The starting design is an 82-residue helical minibinder that rests its first two helices against an Hpt protein from Sediminispirochaeta. Every structure and binding effect described here is a computational prediction, not a measurement.

Target sequence: MRCMETIIHFDAAESALRLDRETLLMLLDAFFSTREDYIKPIKGAIESRDAEALRSEAHRLKGAANNLRVTKIGTLAQTLEKSSSDADPSLLLSTLEQIEVSFSAGEKELSVLKSEV

Starting binder sequence: SNNPLGIMLEKFLTLIDILKENLDPEKAEDVLKEFSEEFNELFKELRKGTSNPKIIKKMIKLFRKFIKKVKAAIAEQEAEDQ

The two are predicted to dock like this:
Amino acid sequence: MRCMETIIHFDAAESALRLDRETLLMLLDAFFSTREDYIKPIKGAIESRDAEALRSEAHRLKGAANNLRVTKIGTLAQTLEKSSSDADPSLLLSTLEQIEVSFSAGEKELSVLKSEV
Amino acid sequence: SNNPLGIMLEKFLTLIDILKENLDPEKAEDVLKEFSEEFNELFKELRKGTSNPKIIKKMIKLFRKFIKKVKAAIAEQEAEDQ
């Protein structure tokens, strides 16, 4: 089994936002526990072929993820944000699936971070 | 969402974006530092394990205070540019 890529760059986020450990853990918990507030609108935009909605919703996810230094999700969101209006929906859905996998991996990382002293 | 901190997260991230979009990096950093320090202090009360509806009110007051501070900082920056 391969080692998962780091999803949460915790020290970088702590430094950039000037938050103590427990406050940052709570914000990260909020981000991961509300993942459907990002995923559902993106999926809907892809399925309805609404390129403007896709760009807007992907931009929102990118901003949130990058500010929290969850940069793999931010990079994947940028791919959706910059996608062509005639991009193949199955390619876009494949990118969204990678976002969902990255959310799940990050939730496991967060659980470990919460258990550390 | 049944996580009330999701609303707080969204407002916090909006404030960060407003700072980055409207202020020079050095001024944005100063405002962020002050806000984050007060945010950390308020959150320490929450972490003491007391469910306290007054903490939600304090959170709202904190965000309102820092929206005012951002507006003031933007005005000062614009005056300096003249």
């Amino acid at each position: 089994m391969r080692c998962m890529e780091t999803i949460i760059h915790f020290d970088a986020a702590e430094s950039a936002l000037r938050l103590d450990r427990e406050t940052l853990l709570m914000l990260l918990d909020a981000f991961f526990s509300t993942r459907e507030d990002y995923i559902k609108p993106i999926k809907g935009a892809i399925e309805s072929r609404d390129a403007e909605a896709l760009r807007s919703e992907a931009h929102r996810l990118k901003g949130a993820a990058n500010n929290l230094r969850v940069t793999k999700i931010g990079t994947l969101a940028q791919t959706l944000e910059k996608s062509s209006s005639d991009a193949d929906p199955s390619l876009l859905l494949s990118t969204l699936e990678q976002i969902e996998v990255s959310f799940s991996a990050g939730e496991k990382e967060l659980s470990v971070l919460k258990s550390e002293v | 969402s049944n996580n009330p901190l999701g609303i707080m997260l969204e407002k916090f991230l909006t404030l960060i974006d407003i700072l980055k979009e409207n202020l020079d990096p050095e001024k944005a950093e100063d405002v962020l530092k002050e806000f984050s320090e007060e945010f950390n202090e308020l959150f320490k009360e929450l972490r003491k394990g007391t469910s306290n509806p007054k903490i939600i009110k304090k959170m709202i007051k904190l965000f309102r205070k820092f929206i005012k501070k951002v507006k003031a900082a933007i005005a000062e920056q614009e005056a300096e540019d003249q």

On binder helix 1, L5, M8, L9, F12, L13 and I16 cover a largely nonpolar target surface that includes L17, L19, M26, L27, A30 and F31. Binder helix 2 runs past the target's R18–D20 loop and along the helix bearing E22 and T23. Each candidate is made from, and compared with, the template: the best design so far.

## Candidate 1: K33L

Does K33L, in helix 2, reduce binding to the target?

Yes, it is predicted to reduce it, and the template stays. Both lysine and leucine lie against target R18, so the contacts do not explain the loss.

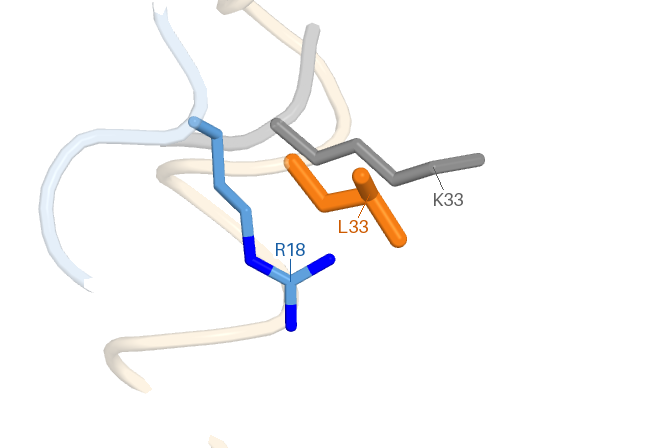
K33L beside target R18, with the old side chain gray, the new one orange and the target's residues blue. In every panel, a dashed line is a polar contact in that particular model; the text goes by what most predictions agree on, which may be fewer bonds.

## Candidate 2: F12E

What is your call on F12E, in helix 1: keep, cut or indifferent?

Cut; predicted binding worsens sharply. The phenylalanine nestles among target L17, L19 and L27, whereas the glutamate version cannot be placed reliably on the target. Burying a charge among leucines is probably too costly.

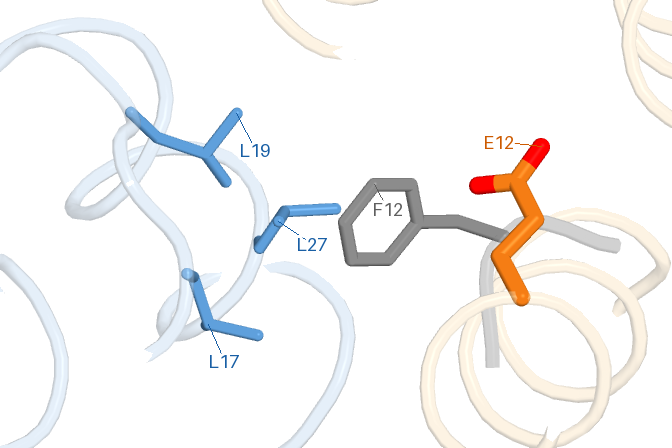
F12E with target L17, L19 and L27.

## Candidate 3: L13M

Would you expect L13M, in helix 1, to loosen the binder's hold?

No, it tightens the modelled hold, and M13 enters the template. Leucine touches target A64 and N67; methionine keeps these and also reaches L68. Its longer, flexible chain seems to fill this nonpolar recess better.

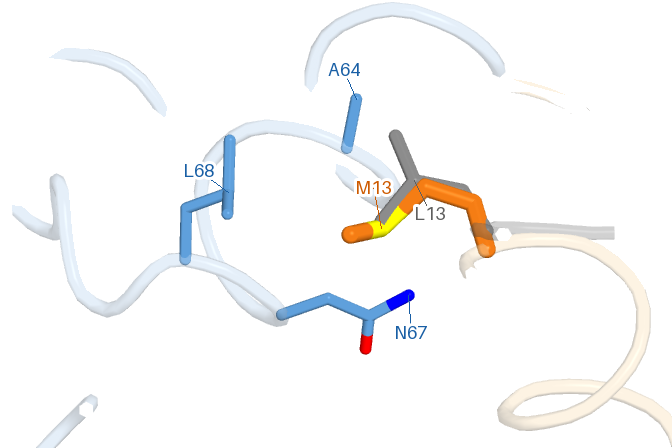
L13M with target A64, N67 and L68.

## Candidate 4: S36Q

Is S36Q, in helix 2, an upgrade?

No, it is a large predicted downgrade and is dropped. Serine hydrogen-bonds to the backbone of target L17 and touches R18. Glutamine instead bonds to the backbone of target D20 and meets L19 and T23. The binder shifts, losing contacts that include its D17 hydrogen bond to target N67. This pose may leave too little room for the longer side chain.

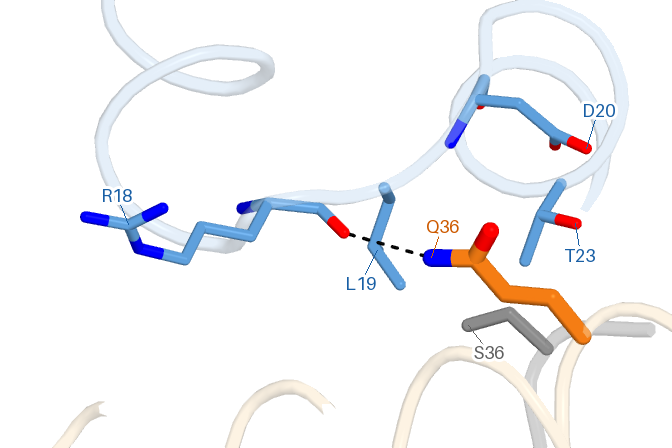
S36Q with target R18, L19, D20 and T23, the old binder laid onto the new pose.

## Candidate 5: L9W

Does L9W, in helix 1, reduce binding?

Yes, computed binding falls steeply, so L9 stays. Leucine fits against target L27, A30 and F31, but with tryptophan no dependable binding arrangement emerges. Both are hydrophobic, which suggests that the trouble is bulk.

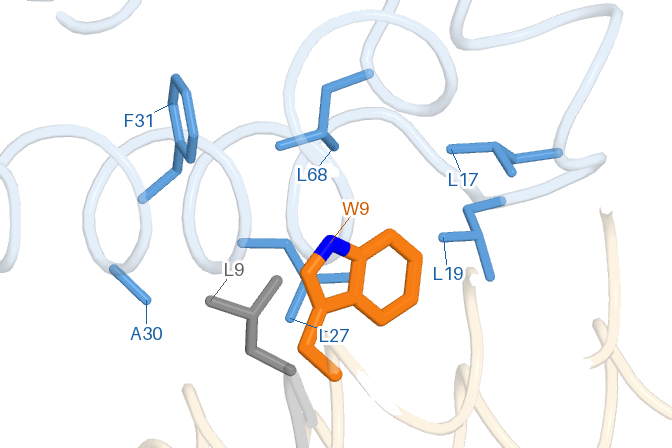
L9W with target L17, L19, L27, A30, F31 and L68.

## Candidate 6: M13E and L32Q

Keep, cut or indifferent: M13E in helix 1 with L32Q in helix 2?

Cut; predicted binding is much worse. Of methionine's target neighbours A64, N67 and L68, glutamate retains only A64. Binder L32 merely grazes target A16 and L17, while Q32 leans on L17 and hydrogen-bonds to its backbone. Lost nonpolar contact at position 13 is a plausible cause, though neither mutation is tested alone.

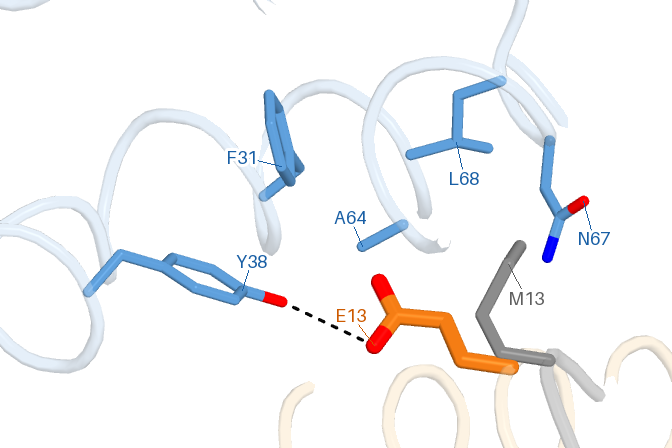
M13E with target F31, Y38, A64, N67 and L68.

## Candidate 7: E29D and N40R

Would you expect E29D and N40R, both in helix 2, to loosen the hold?

No, they are predicted to tighten it, and both join the template. Binder D29 preserves glutamate's salt bridge to target R18. Binder N40 touches target L19 and hydrogen-bonds to T23 and the D20 backbone. Its replacement keeps the T23 bond, lies along target M26 and forms salt bridges with D20 and E22.

The pose shifts, bringing binder M13 onto target L17 and breaking the bonds from binder K20 to target N67 and from binder S36 to target L17. Arginine plausibly suits this acidic patch, but the credit belongs to the pair.

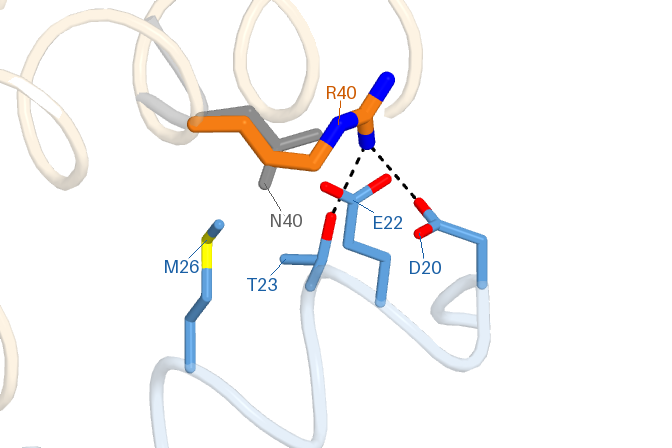
N40R with target D20, E22, T23 and M26, the old binder laid onto the new pose.

## Candidate 8: F12Q and R40Q

Is F12Q in helix 1 with R40Q in helix 2 an upgrade?

No, the pair is a steep computed downgrade and is discarded. The binder moves, and Q12 trades the ring's contacts with target L19, T23 and L27 for a hydrogen bond to N67. Binder Q40 touches target L19 and T23 but lacks arginine's salt bridges. Either loss could contribute.

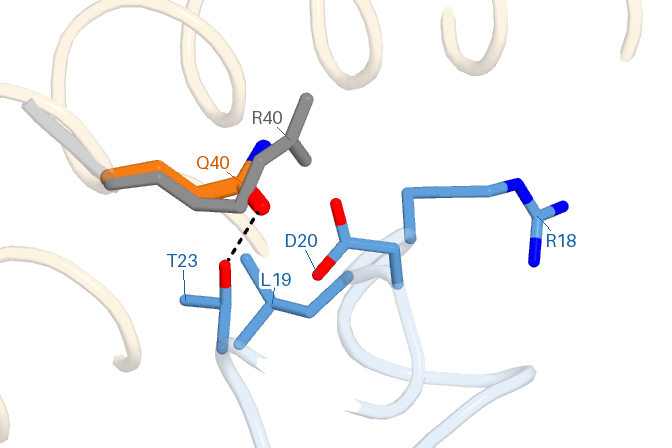
R40Q with target R18, L19, D20 and T23, the old binder laid onto the new pose.

## Candidate 9: F39Q

Does F39Q, in helix 2, reduce binding?

Yes, it greatly reduces predicted binding, and F39 stays. The ring rests on target L27, while glutamine finds no lasting partner. Binder F12 and R40 also lose their packing against target T23, so the phenylalanine may both cover a nonpolar spot and brace its neighbours.

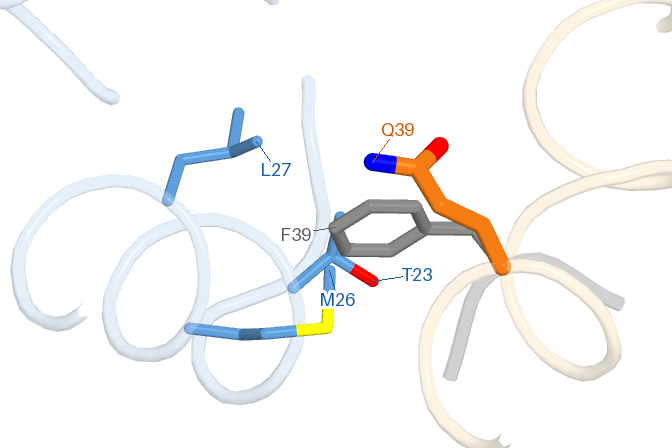
F39Q with target T23, M26 and L27.

## Candidate 10: K20L and R47Y

What is your call on K20L in helix 1 with R47Y in helix 2: keep, cut or indifferent?

Cut; modelled binding worsens greatly. In the template, K20 hydrogen-bonds to the backbone of target A16, and R47 forms a salt bridge with target D29. The candidate has no trustworthy pose. Neither new side chain could reproduce the old link, but which loss matters more is unresolved.

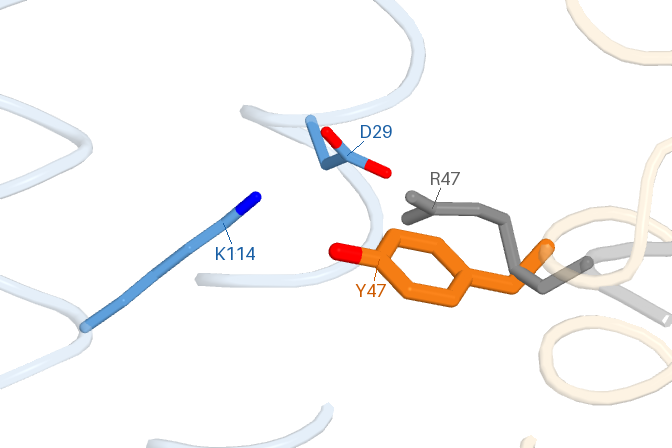
R47Y with target D29 and K114, the candidate laid onto the template's pose.

## Candidate 11: K20L and F43I

Would you expect K20L in helix 1 with F43I in helix 2 to loosen the hold?

Yes, the predicted hold loosens severely, and the template stands. The mutations remove lysine's bond to target A16 and the ring that lies across target M26 and D29, and the binder's placement becomes uncertain. K20L is common to this candidate and the previous one, making it a suspect without isolating it.

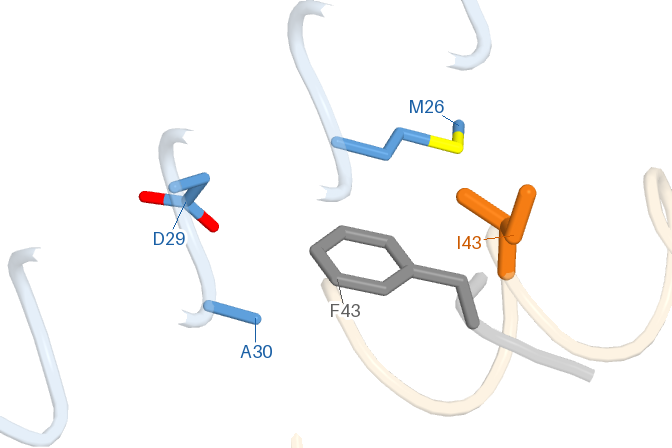
F43I with target M26, D29 and A30, the candidate laid onto the template's pose.

## Candidate 12: L5V

Is L5V, in helix 1, an upgrade?

No, it is a large predicted downgrade, so L5 remains. Leucine touches target A30; valine touches A30 and T34, and binder R47 gains a hydrogen bond to target S33. These contacts do not account for the decline. Valine's weaker tendency to form helices is one possible reason.

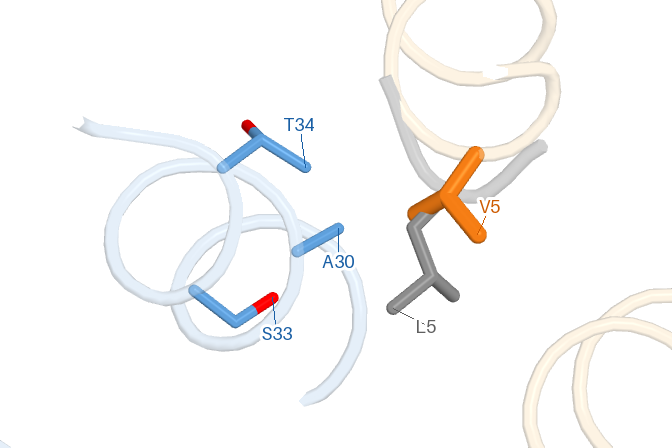
L5V with target A30, S33 and T34.

## Candidate 13: F43Y

Does F43Y, in helix 2, reduce binding?

No, it increases computed binding, and Y43 enters the template. Tyrosine keeps phenylalanine's contacts with target M26 and D29, reaches A30, and adds hydrogen bonds to D29 and the backbone of M26 and A30. Binder R47 also bonds to target S33, while binder L5 leaves target A30. The hydroxyl appears to add polar anchoring without sacrificing the ring's fit.

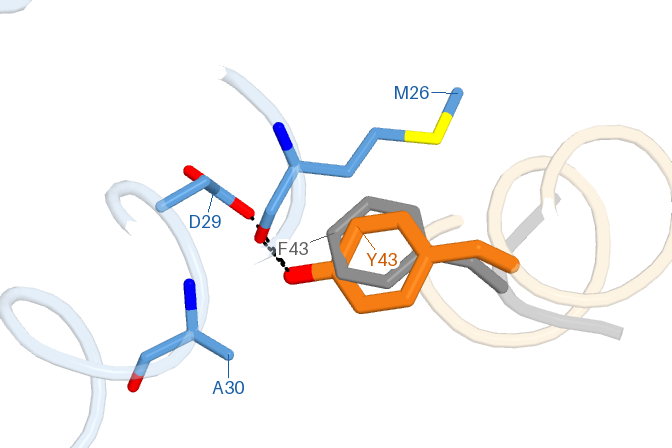
F43Y with target M26, D29 and A30.

## Candidate 14: Y43L

Keep, cut or indifferent: Y43L, in helix 2?

Cut; predicted binding drops sharply. Leucine retains only target M26, with none of tyrosine's hydrogen bonds. Farther away, binder S1 and N3 let go of target D37, and binder L9 leaves target L27. A shorter, purely nonpolar side chain seems unable to span this site.

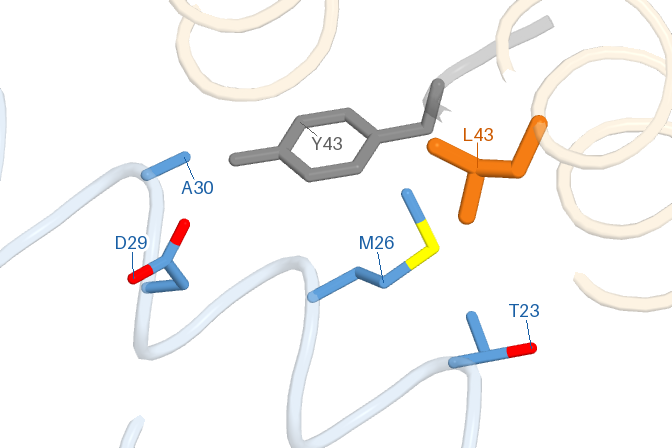
Y43L with target T23, M26, D29 and A30.

## Candidate 15: R40N and Y43H

Would you expect R40N and Y43H, both in helix 2, to loosen the hold?

Yes, the modelled hold loosens, and neither is kept. Asparagine still bonds to target T23 but exchanges arginine's salt bridges for hydrogen bonds to the backbone of target R18 and D20. As the pose shifts, histidine settles against target E22, T23 and M26 without tyrosine's hydrogen bonds. The new loop contacts may partly offset these losses, though the mutations' effects cannot be separated.

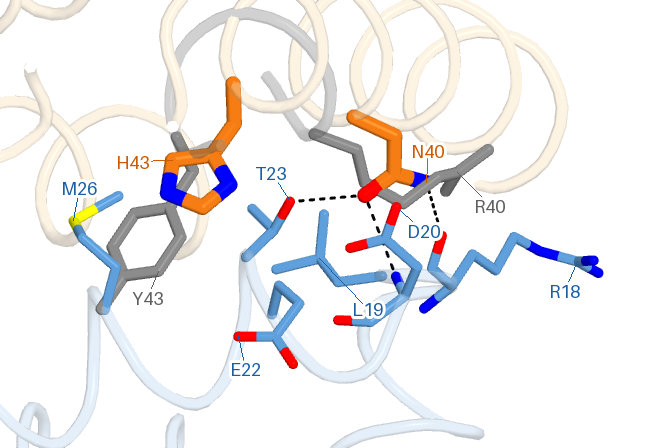
R40N and Y43H with target R18, L19, D20, E22, T23 and M26, the old binder laid onto the new pose.

## Candidate 16: S36Q and E78D

Is S36Q in helix 2 with E78D in helix 3 an upgrade?

No, it is predicted to be more of a sidegrade, and the template is unchanged. Serine now touches only target T23. Glutamine also meets target L19 and D20 and hydrogen-bonds to T23 and the D20 backbone, but binder R40 loses its packing against T23. Neither residue at binder position 78 engages the target steadily. S36Q fares much worse in candidate 4, so the template's altered pose may now accommodate it, although E78D could also play a part.

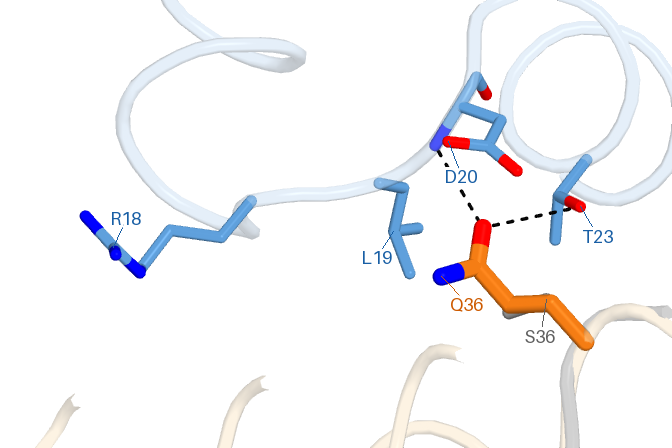
S36Q with target R18, L19, D20 and T23.

## The resulting design

The best design overall is candidate 13, which carries L13M, E29D, N40R and F43Y. It is predicted to bind far better than the starting design, with a confidently modelled interface.

Final binder sequence: SNNPLGIMLEKFMTLIDILKENLDPEKADDVLKEFSEEFRELYKELRKGTSNPKIIKKMIKLFRKFIKKVKAAIAEQEAEDQ

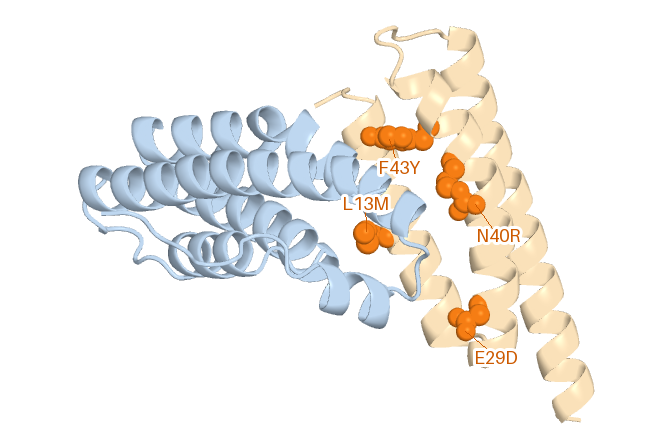
The whole final complex, with the target pale blue, the binder pale orange and the side chains that differ from the start as orange spheres.

## What this target wants from a binder

The predictions favor a nonpolar centre with well-fitted side chains. Binder L9, F12, M13, I16 and F39 cover the target's L17, L19, L27, F31 and L68, with methionine preferred to leucine at position 13.

Around that centre, they favor complementary polar groups. The clearest case is tyrosine at binder position 43, which offers both a ring and a hydroxyl to target M26, D29 and A30. Binder R40 pairs with target D20 and E22, binder D29 with target R18, and binder R47 with target D29, while binder K20 bonds to the target backbone. Support for these charged residues comes only from paired mutations.

The predictions argue against charge at binder position 12, glutamine at 39, tryptophan at 9, valine at 5, and leucine at 33 or 43. Glutamine at 36 appears tolerable only in some settings, so added contacts are best judged alongside whatever they displace.